Scientist: The target is a DUF1476 family protein from Alphaproteobacteria, with this sequence: MIDVEALARRATTRRWCPEIDTRDSITARRNALAGLWAGRLMRLADDALSIYAAEVHGCGSIAGSDREVVDKIWYDLNRAGVATPRETIAEKLEALHREAAVQLATVGA

The starting design is an 88-residue minibinder: MEEIERLEREIEELKEKDSKVLKKIKEIAKKHPEMEPVYRELSSQMAFMVAVYENRAKKAKTPEEKIRLLKKLLEKLEDFLEEIEELV

A model of the two together, with the target as the first chain:
């Protein structure tokens, strides 16, 4: 039996990222995190936010798809009225790559 | 195909079972606000999981690959159900 209060405290102390299908790839986890970030800028919430993150997670081919991810997020943000330069998105993607690596090191190491 | 249709029916049934348990967790969160983040995280994980695998299955190039992906989604939904049933 899991203690409800202990479980709730653990959930609130970490940044949420979907664990399913992001455990084995820094790039997959980074793309999911990028989708969450961009989705929040577009004011997506709940299921819509998760569905958008799944779209970004599946964006492009497996390796070497950074440009495709940046282009998708740029396009989606600008269509939603959130003006963000591609360079800013690329810098955020780099930061999220480092965050994804940290997250996986604490779960899988 | 008949196997794909069977898998899709099984997936819908299992999604309903998972959703019913999540609804119970949502009701618990109304009485125990500290559970609200747990409910939100679990609901988001299920939505993401389903979307990932359904998107992949729609893009599958062969019936065999689609069957593999649908079987994987069933496995993931069953594992998720077992995890969340422990909370109720």
């Amino acid at each position: 039996m899991i203690d409800v209060e202990a479980l709730a405290r653990r959930a609130t102390t970490r940044r949420w990222c979907p664990e399913i299908d992001t455990r084995d790839s820094i790039t997959a986890r980074r793309n999911a995190l990028a989708g969450l970030w961009a989705g929040r800028l577009m004011r997506l919430a709940d299921d819509a936010l998760s569905i958008y993150a799944a779209e970004v997670h599946g964006c492009g081919s497996i390796a070497g798809s950074d440009r495709e991810v940046v282009d998708k997020i740029w396009y989606d943000l600008n269509r939603a009225g959130v003006a963000t330069p591609r360079e800013t998105i690329a810098e955020k993607l780099e930061a999220l790559h480092r965050e994804a690596a940290v997250q996986l090191a604490t779960v899988g190491a | 195909m008949e196997e794909i249709e069977r898998l899709e029916r099984e997936i819908e049934e299992l999604k309903e079972k998972d959703s019913k348990v999540l609804k119970k967790i949502k009701e618990i969160a109304k009485k125990h606000p500290e559970m609200e983040p747990v409910y939100r995280e679990l609901s988001s994980q299920m939505a993401f999981m389903v979307a990932v695998y359904e998107n992949r299955a729609k893009k599958a190039k062969t019936p065999e690959e689609k069957i593999r992906l649908l079987k994987k989604l069933l496995e993931k939904l069953e594992d998720f159900l077992e995890e969340i049933e422990e909370l109720v």

Where does it sit?

Colleague: Mainly through its second helix, it lies against the target's N-terminal helix, the loop around Trp16 and Pro18, and a helical stretch from Asp47 to His57. All structures and outcomes here are computed predictions, untested by experiment.

Scientist: What happens with Glu34→Asp in binder helix 2 and Glu86→Asp in helix 3?

Colleague: The mutant ranks about the same. Shortening residue 34 removes a close approach to the like-charged target Glu5, while residue 86 loses a marginal contact with target Ile2. The starting design remains the running best.

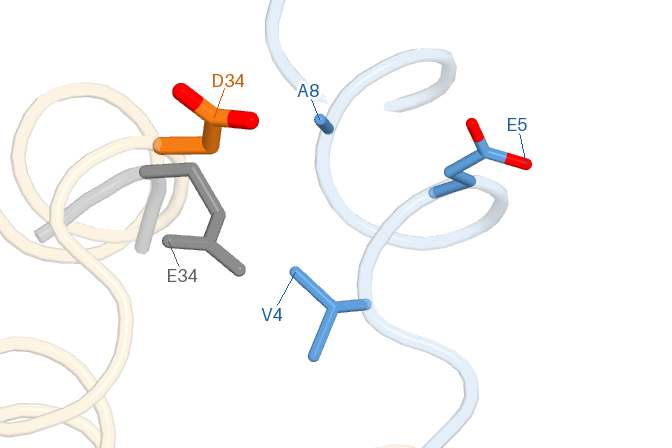
Glu34→Asp near target Val4, Glu5 and Ala8, with the old side chain gray, the new one orange and target residues blue. Each close-up shows one of several predicted models, with close polar atoms joined by dashes; the text counts only contacts that most of the models share.

Scientist: And Phe48→Leu, in helix 2?

Colleague: Predicted affinity falls sharply. Phe48 rests against target Pro18, Thr22, Ala32, Ala53, Ala54 and His57, whereas the leucine mutant cannot be placed reliably. Leucine may be too small for this largely nonpolar pocket.

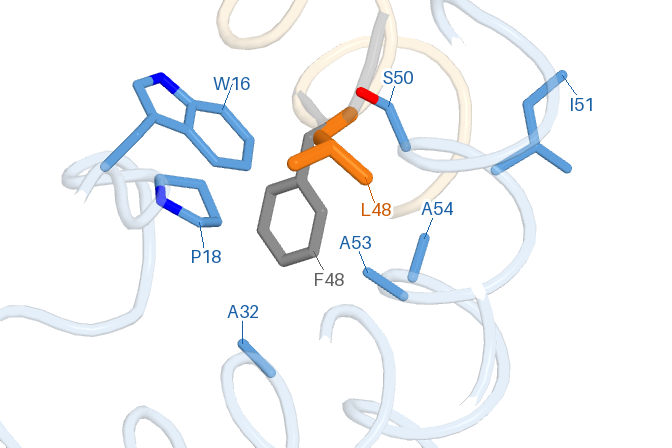
Phe48→Leu overlaid on the earlier pose, near target Trp16, Pro18, Ala32 and Ala53.

Scientist: How about Phe48→Ile?

Colleague: It ranks far lower, again without a dependable pose. Isoleucine is hydrophobic too, which suggests that the ring's size and flat shape matter. Phe48 stays.

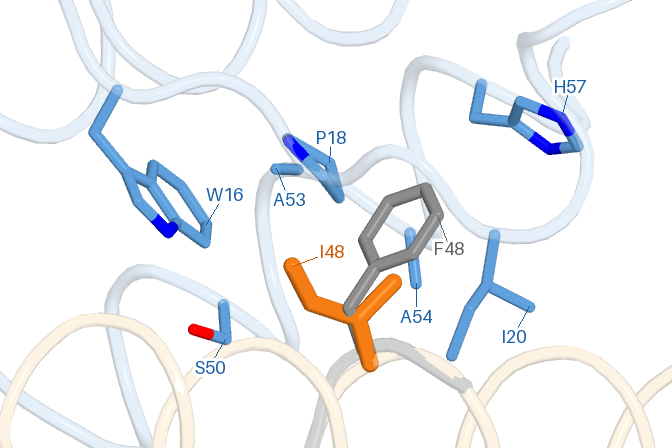
Phe48→Ile overlaid on the earlier pose, near target Trp16, Pro18, Ala54 and His57.

Scientist: What do Ser43→Arg and Ser44→Ala do in the same helix?

Colleague: The mutant is predicted to bind much more tightly and becomes the running best. Ser43 only grazes target Asp47, but the long, positive arginine forms a salt bridge with it. Ala44 keeps the backbone hydrogen bond to target Ser50, and alanine generally favors helices. Binder Arg40 also gains a salt bridge to target Asp46, though binder Tyr53 loses its hydrogen bond to target Asp21. Matching the acidic patch plausibly helps, but neither substitution can take sole credit.

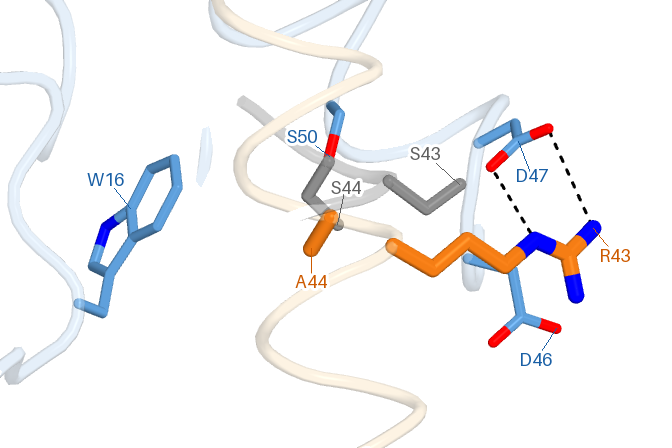
Ser43→Arg and Ser44→Ala beside target Trp16, Asp46, Asp47 and Ser50.

Scientist: From there, what about Arg43→Ser with Met49→Phe?

Colleague: The modelled interaction gets weaker, so neither is kept. Serine gives up the salt bridge to target Asp47, while residue 49 makes no consistent contact in either form. The lost bridge is the likelier cause, although the pairing leaves that uncertain.

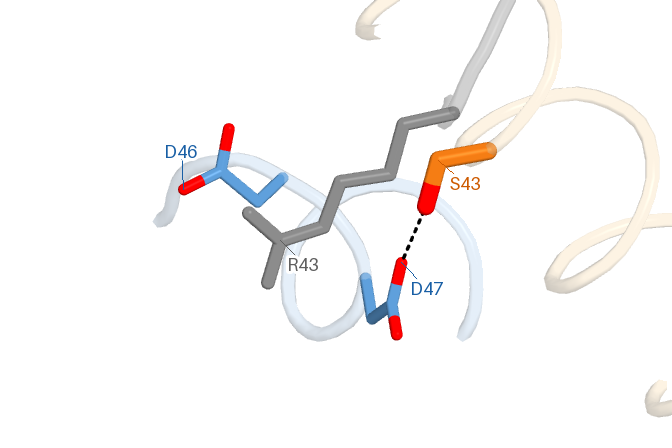
Arg43→Ser beside target Asp46 and Asp47.

Scientist: And Arg43→Val alone?

Colleague: That is predicted to destabilize the complex greatly, leaving no trustworthy pose. Valine cannot pair with target Asp47, but neither can serine, so an extra cost may come from valine's β-branching, which suits helices poorly. Arg43 stays.

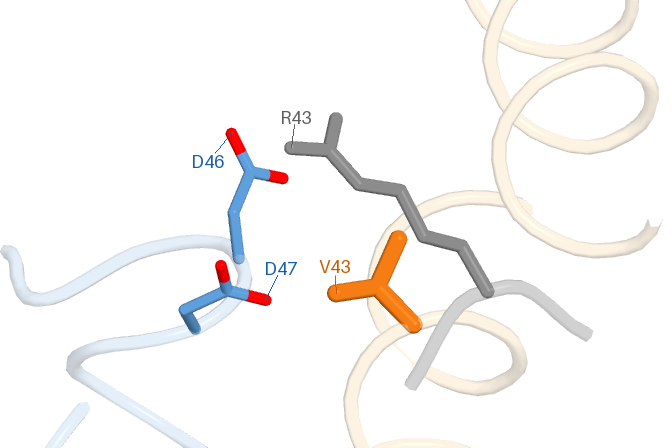
Arg43→Val beside target Asp46 and Asp47.

Scientist: How does Glu41→Leu, also in helix 2, fare?

Colleague: It is predicted to bind far more weakly and is dropped. Glu41 lies against target Trp16; with leucine, the binder's placement becomes uncertain. An acid may suit the nearby target Arg14 and Arg15, but the packing contact alone doesn't explain the loss.

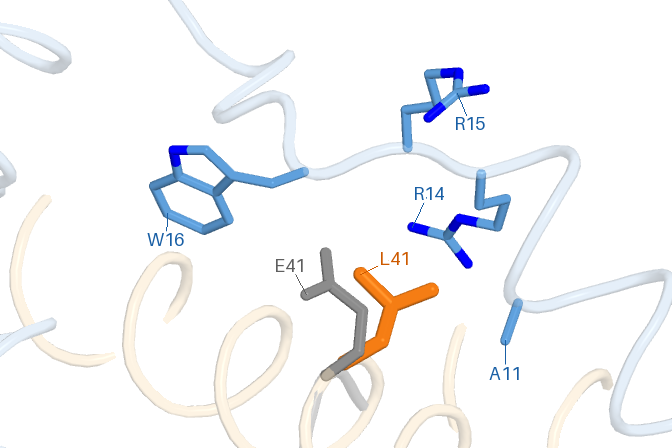
Glu41→Leu overlaid on the earlier pose, near target Ala11, Arg14, Arg15 and Trp16.

Scientist: What about Ala47→Ile, further along that helix?

Colleague: Predicted affinity rises, making this the running best. The binder's alanine touches only target Asp47, whereas isoleucine also reaches target Ser50 and Ile51, probably filling spare room against that helix. Elsewhere, binder Gln45 gains a hydrogen bond to the backbone of target Ala11 and binder Ile84 meets target Leu7, while binder Glu41 leaves target Trp16.

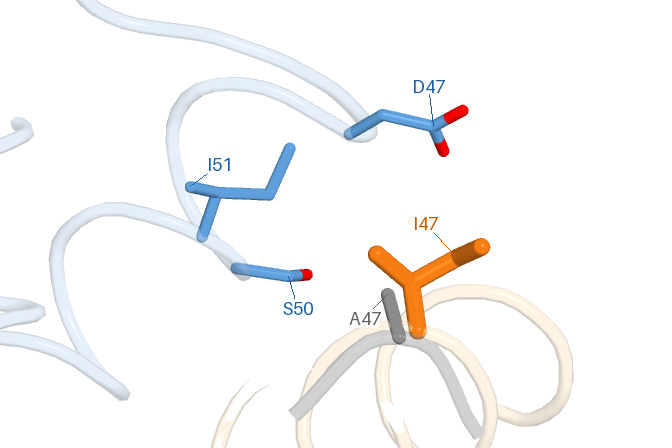
Binder Ala47→Ile beside target Asp47, Ser50 and Ile51.

Scientist: What comes of Glu41→Pro together with Glu83→Lys in helix 3?

Colleague: The mutant ranks far lower and is set aside. In the running best, Glu41 contacts target Ala11 and Arg15, and Glu83 forms a salt bridge with target Arg10; the mutant has no reliable placement. Proline could disrupt helix 2, and lysine could repel that arginine, but their effects can't be separated.

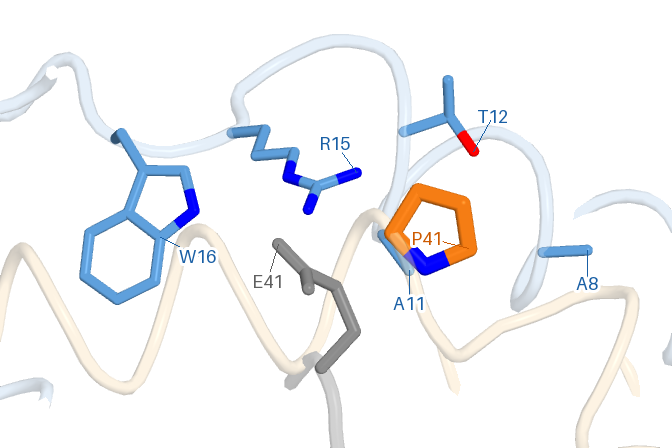
Glu41→Pro overlaid on the earlier pose, near target Ala11, Arg15 and Trp16.

Scientist: And Phe48→Tyr?

Colleague: The modelled interaction gets much weaker, so phenylalanine stays. Both rings touch target Trp16, Pro18, Ala32, Ala53, Ala54 and His57, so the contacts offer no explanation. Perhaps the added hydroxyl is buried without a good hydrogen-bonding partner.

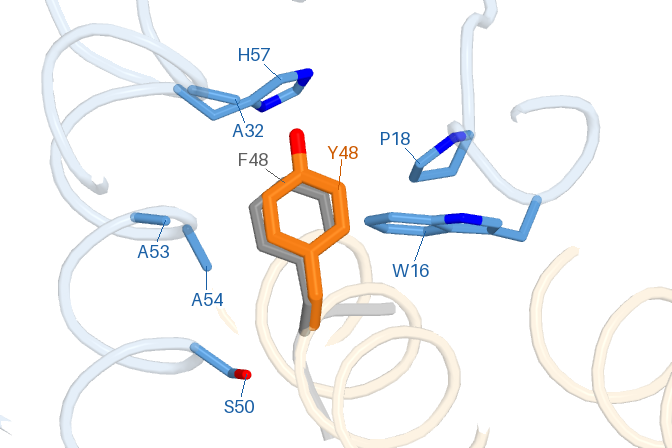
Phe48→Tyr among target Trp16, Pro18, Ala32, Ala53, Ala54 and His57.

Scientist: What about Ile47→Val with Leu87→Phe, near the binder's C-terminus?

Colleague: Predicted affinity is essentially unchanged, and neither is carried forward. Valine retains isoleucine's target partners. Leu87 contacts target Ala6 and Leu7 and shares a backbone hydrogen bond with target Asp3, while Phe87 lies against target Leu7 and Ala11. Both hydrophobic replacements seem tolerated, at least together.

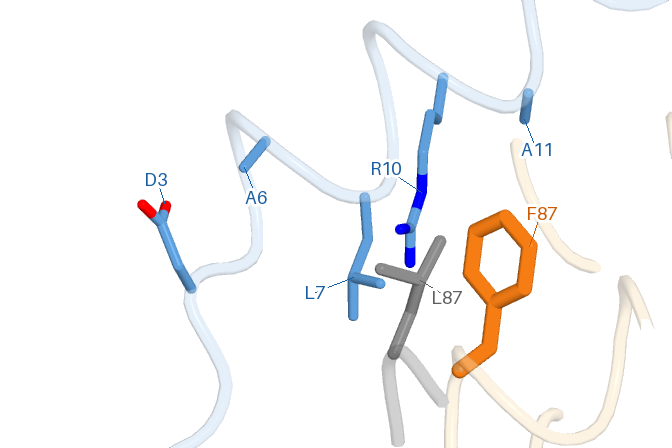
Leu87→Phe near target Asp3, Ala6, Leu7 and Ala11.

Scientist: Does Leu42→Tyr in helix 2 change anything?

Colleague: It ranks about level, so Leu42 stays. Leucine rests on target Arg10 and Ala11, whereas tyrosine finds no lasting partner. Other contacts shift, with binder Val38 picking up target Ala11, which may compensate.

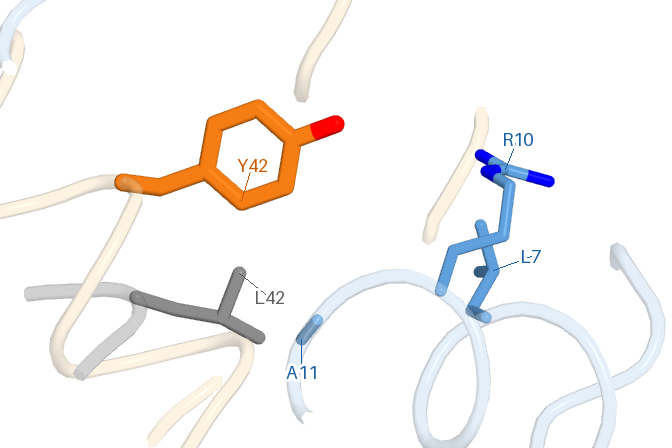
Leu42→Tyr near target Leu7, Arg10 and Ala11.

Scientist: And Leu42→Trp with Leu87→Ala?

Colleague: This mutant is predicted to bind about as tightly, and the running best holds. Trp42 contacts target Leu7 instead of Arg10 and Ala11, while the small Ala87 only brushes target Ile2 and Leu7. Added bulk at one position might offset its removal at the other, or neither leucine may be critical.

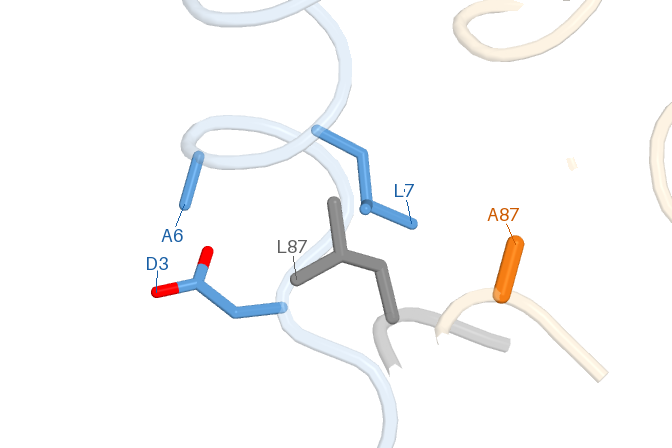
Leu87→Ala near target Asp3, Ala6 and Leu7.

Scientist: What does Phe80→Glu do in helix 3?

Colleague: The modelled interaction stays much the same, and Phe80 is retained. Its ring lies against target Arg10, which glutamate scarcely reaches despite its opposite charge. That packing appears dispensable.

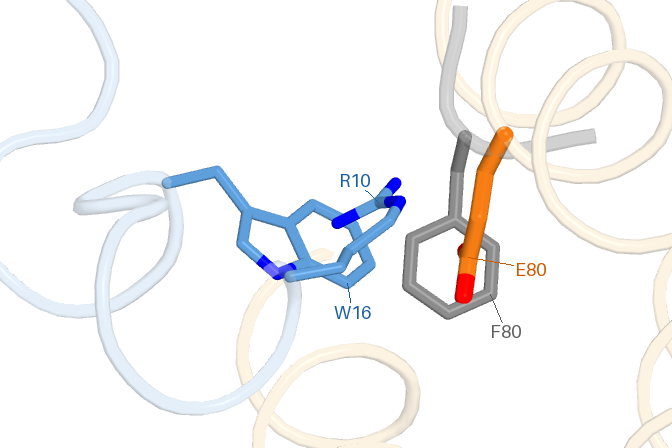
Phe80→Glu near target Arg10 and Trp16.

Scientist: How does Phe48→Ile fare in the current running best?

Colleague: Predicted affinity falls steeply, so it is discarded. Isoleucine touches target Trp16 and Ser50 but misses Pro18, Ala32, Ala53, Ala54 and His57. Binder Ala44 also loses its contact with target Trp16 and its hydrogen bond to target Ser50, suggesting that an underfilled pocket unsettles its surroundings.

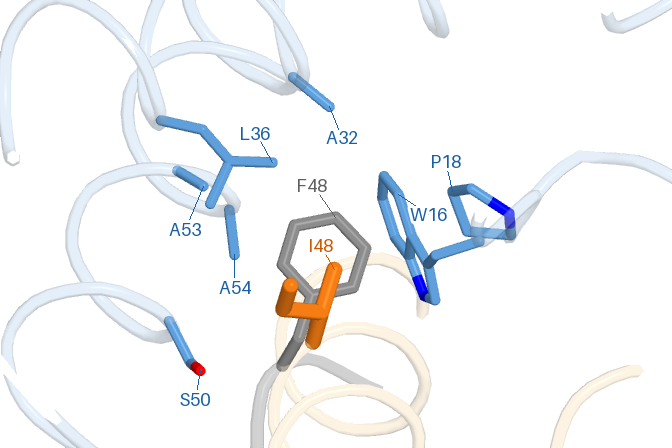
Phe48→Ile among target Trp16, Pro18, Ala32, Ser50 and Ala53.

Scientist: What about Glu41→Trp with Val88→Ile at the binder's tip?

Colleague: The pair is predicted to destabilize the complex severely and isn't kept. Glu41's contacts with target Ala11 and Arg15, and Val88's with target Leu7, give way to an uncertain pose. Given the leucine result at 41, losing the glutamate is the likelier cause, though Val88→Ile may contribute.

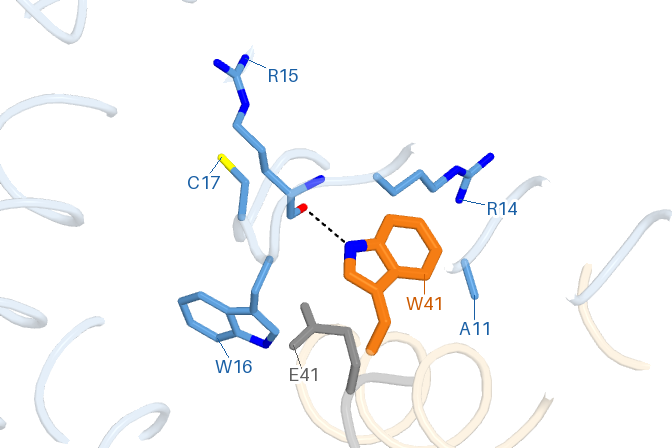
Glu41→Trp near target Ala11, Arg14, Arg15 and Trp16.

Scientist: And Gln45→Glu in helix 2?

Colleague: The ranking hardly moves, so Gln45 stays. Glutamine hydrogen-bonds to target Arg10 and the backbone of target Ala11; glutamate instead forms a salt bridge with that arginine and touches target Trp16. It looks like an even trade.

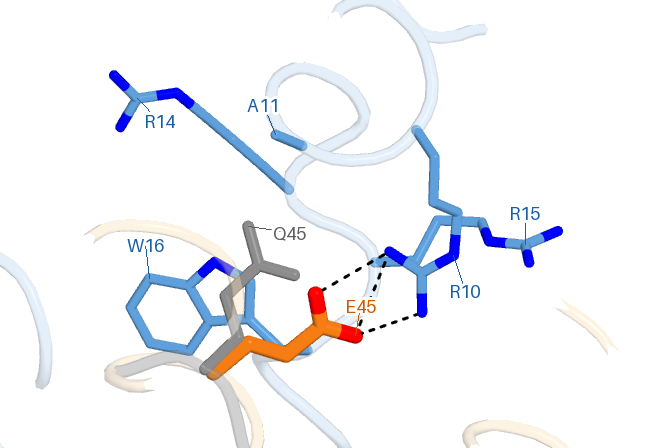
Gln45→Glu near target Arg10, Ala11 and Trp16.

Scientist: Which design is best overall?

Colleague: The one carrying Ser43→Arg, Ser44→Ala and Ala47→Ile, which ranks far higher than the start: MEEIERLEREIEELKEKDSKVLKKIKEIAKKHPEMEPVYRELRAQMIFMVAVYENRAKKAKTPEEKIRLLKKLLEKLEDFLEEIEELV

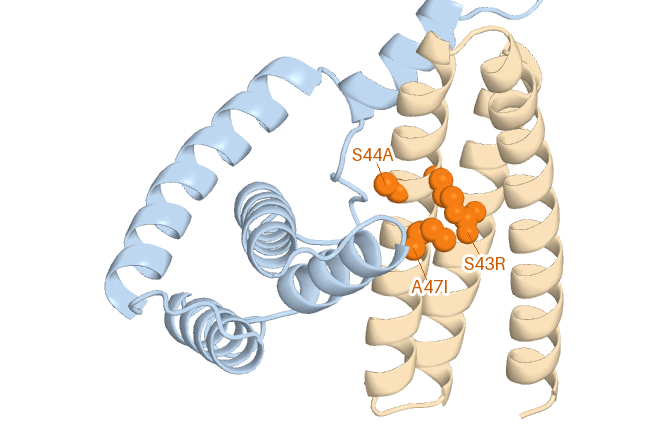
The final complex, with the target pale blue, the binder pale orange and the substituted side chains Arg43, Ala44 and Ile47 as orange spheres.

Scientist: So what does this target want from a binder?

Colleague: The predictions favor an interface carried by binder helix 2. They prefer phenylalanine at 48, in the pocket around target Pro18, Ala32 and Ala53, and glutamate at 41, near target Arg15. They favor arginine at 43, facing target Asp47, together with alanine at 44. Binder position 47 does best with a branched hydrophobic side chain reaching target Ile51: isoleucine, or possibly valine. Binder positions 34, 42, 45, 80, 86 and 87 appear more forgiving.

By the same predictions, avoid leucine, isoleucine or tyrosine at 48, valine at 43 and leucine at 41. Serine at 43, proline or tryptophan at 41 and lysine at 83 are also suspect, though that evidence comes only from paired substitutions.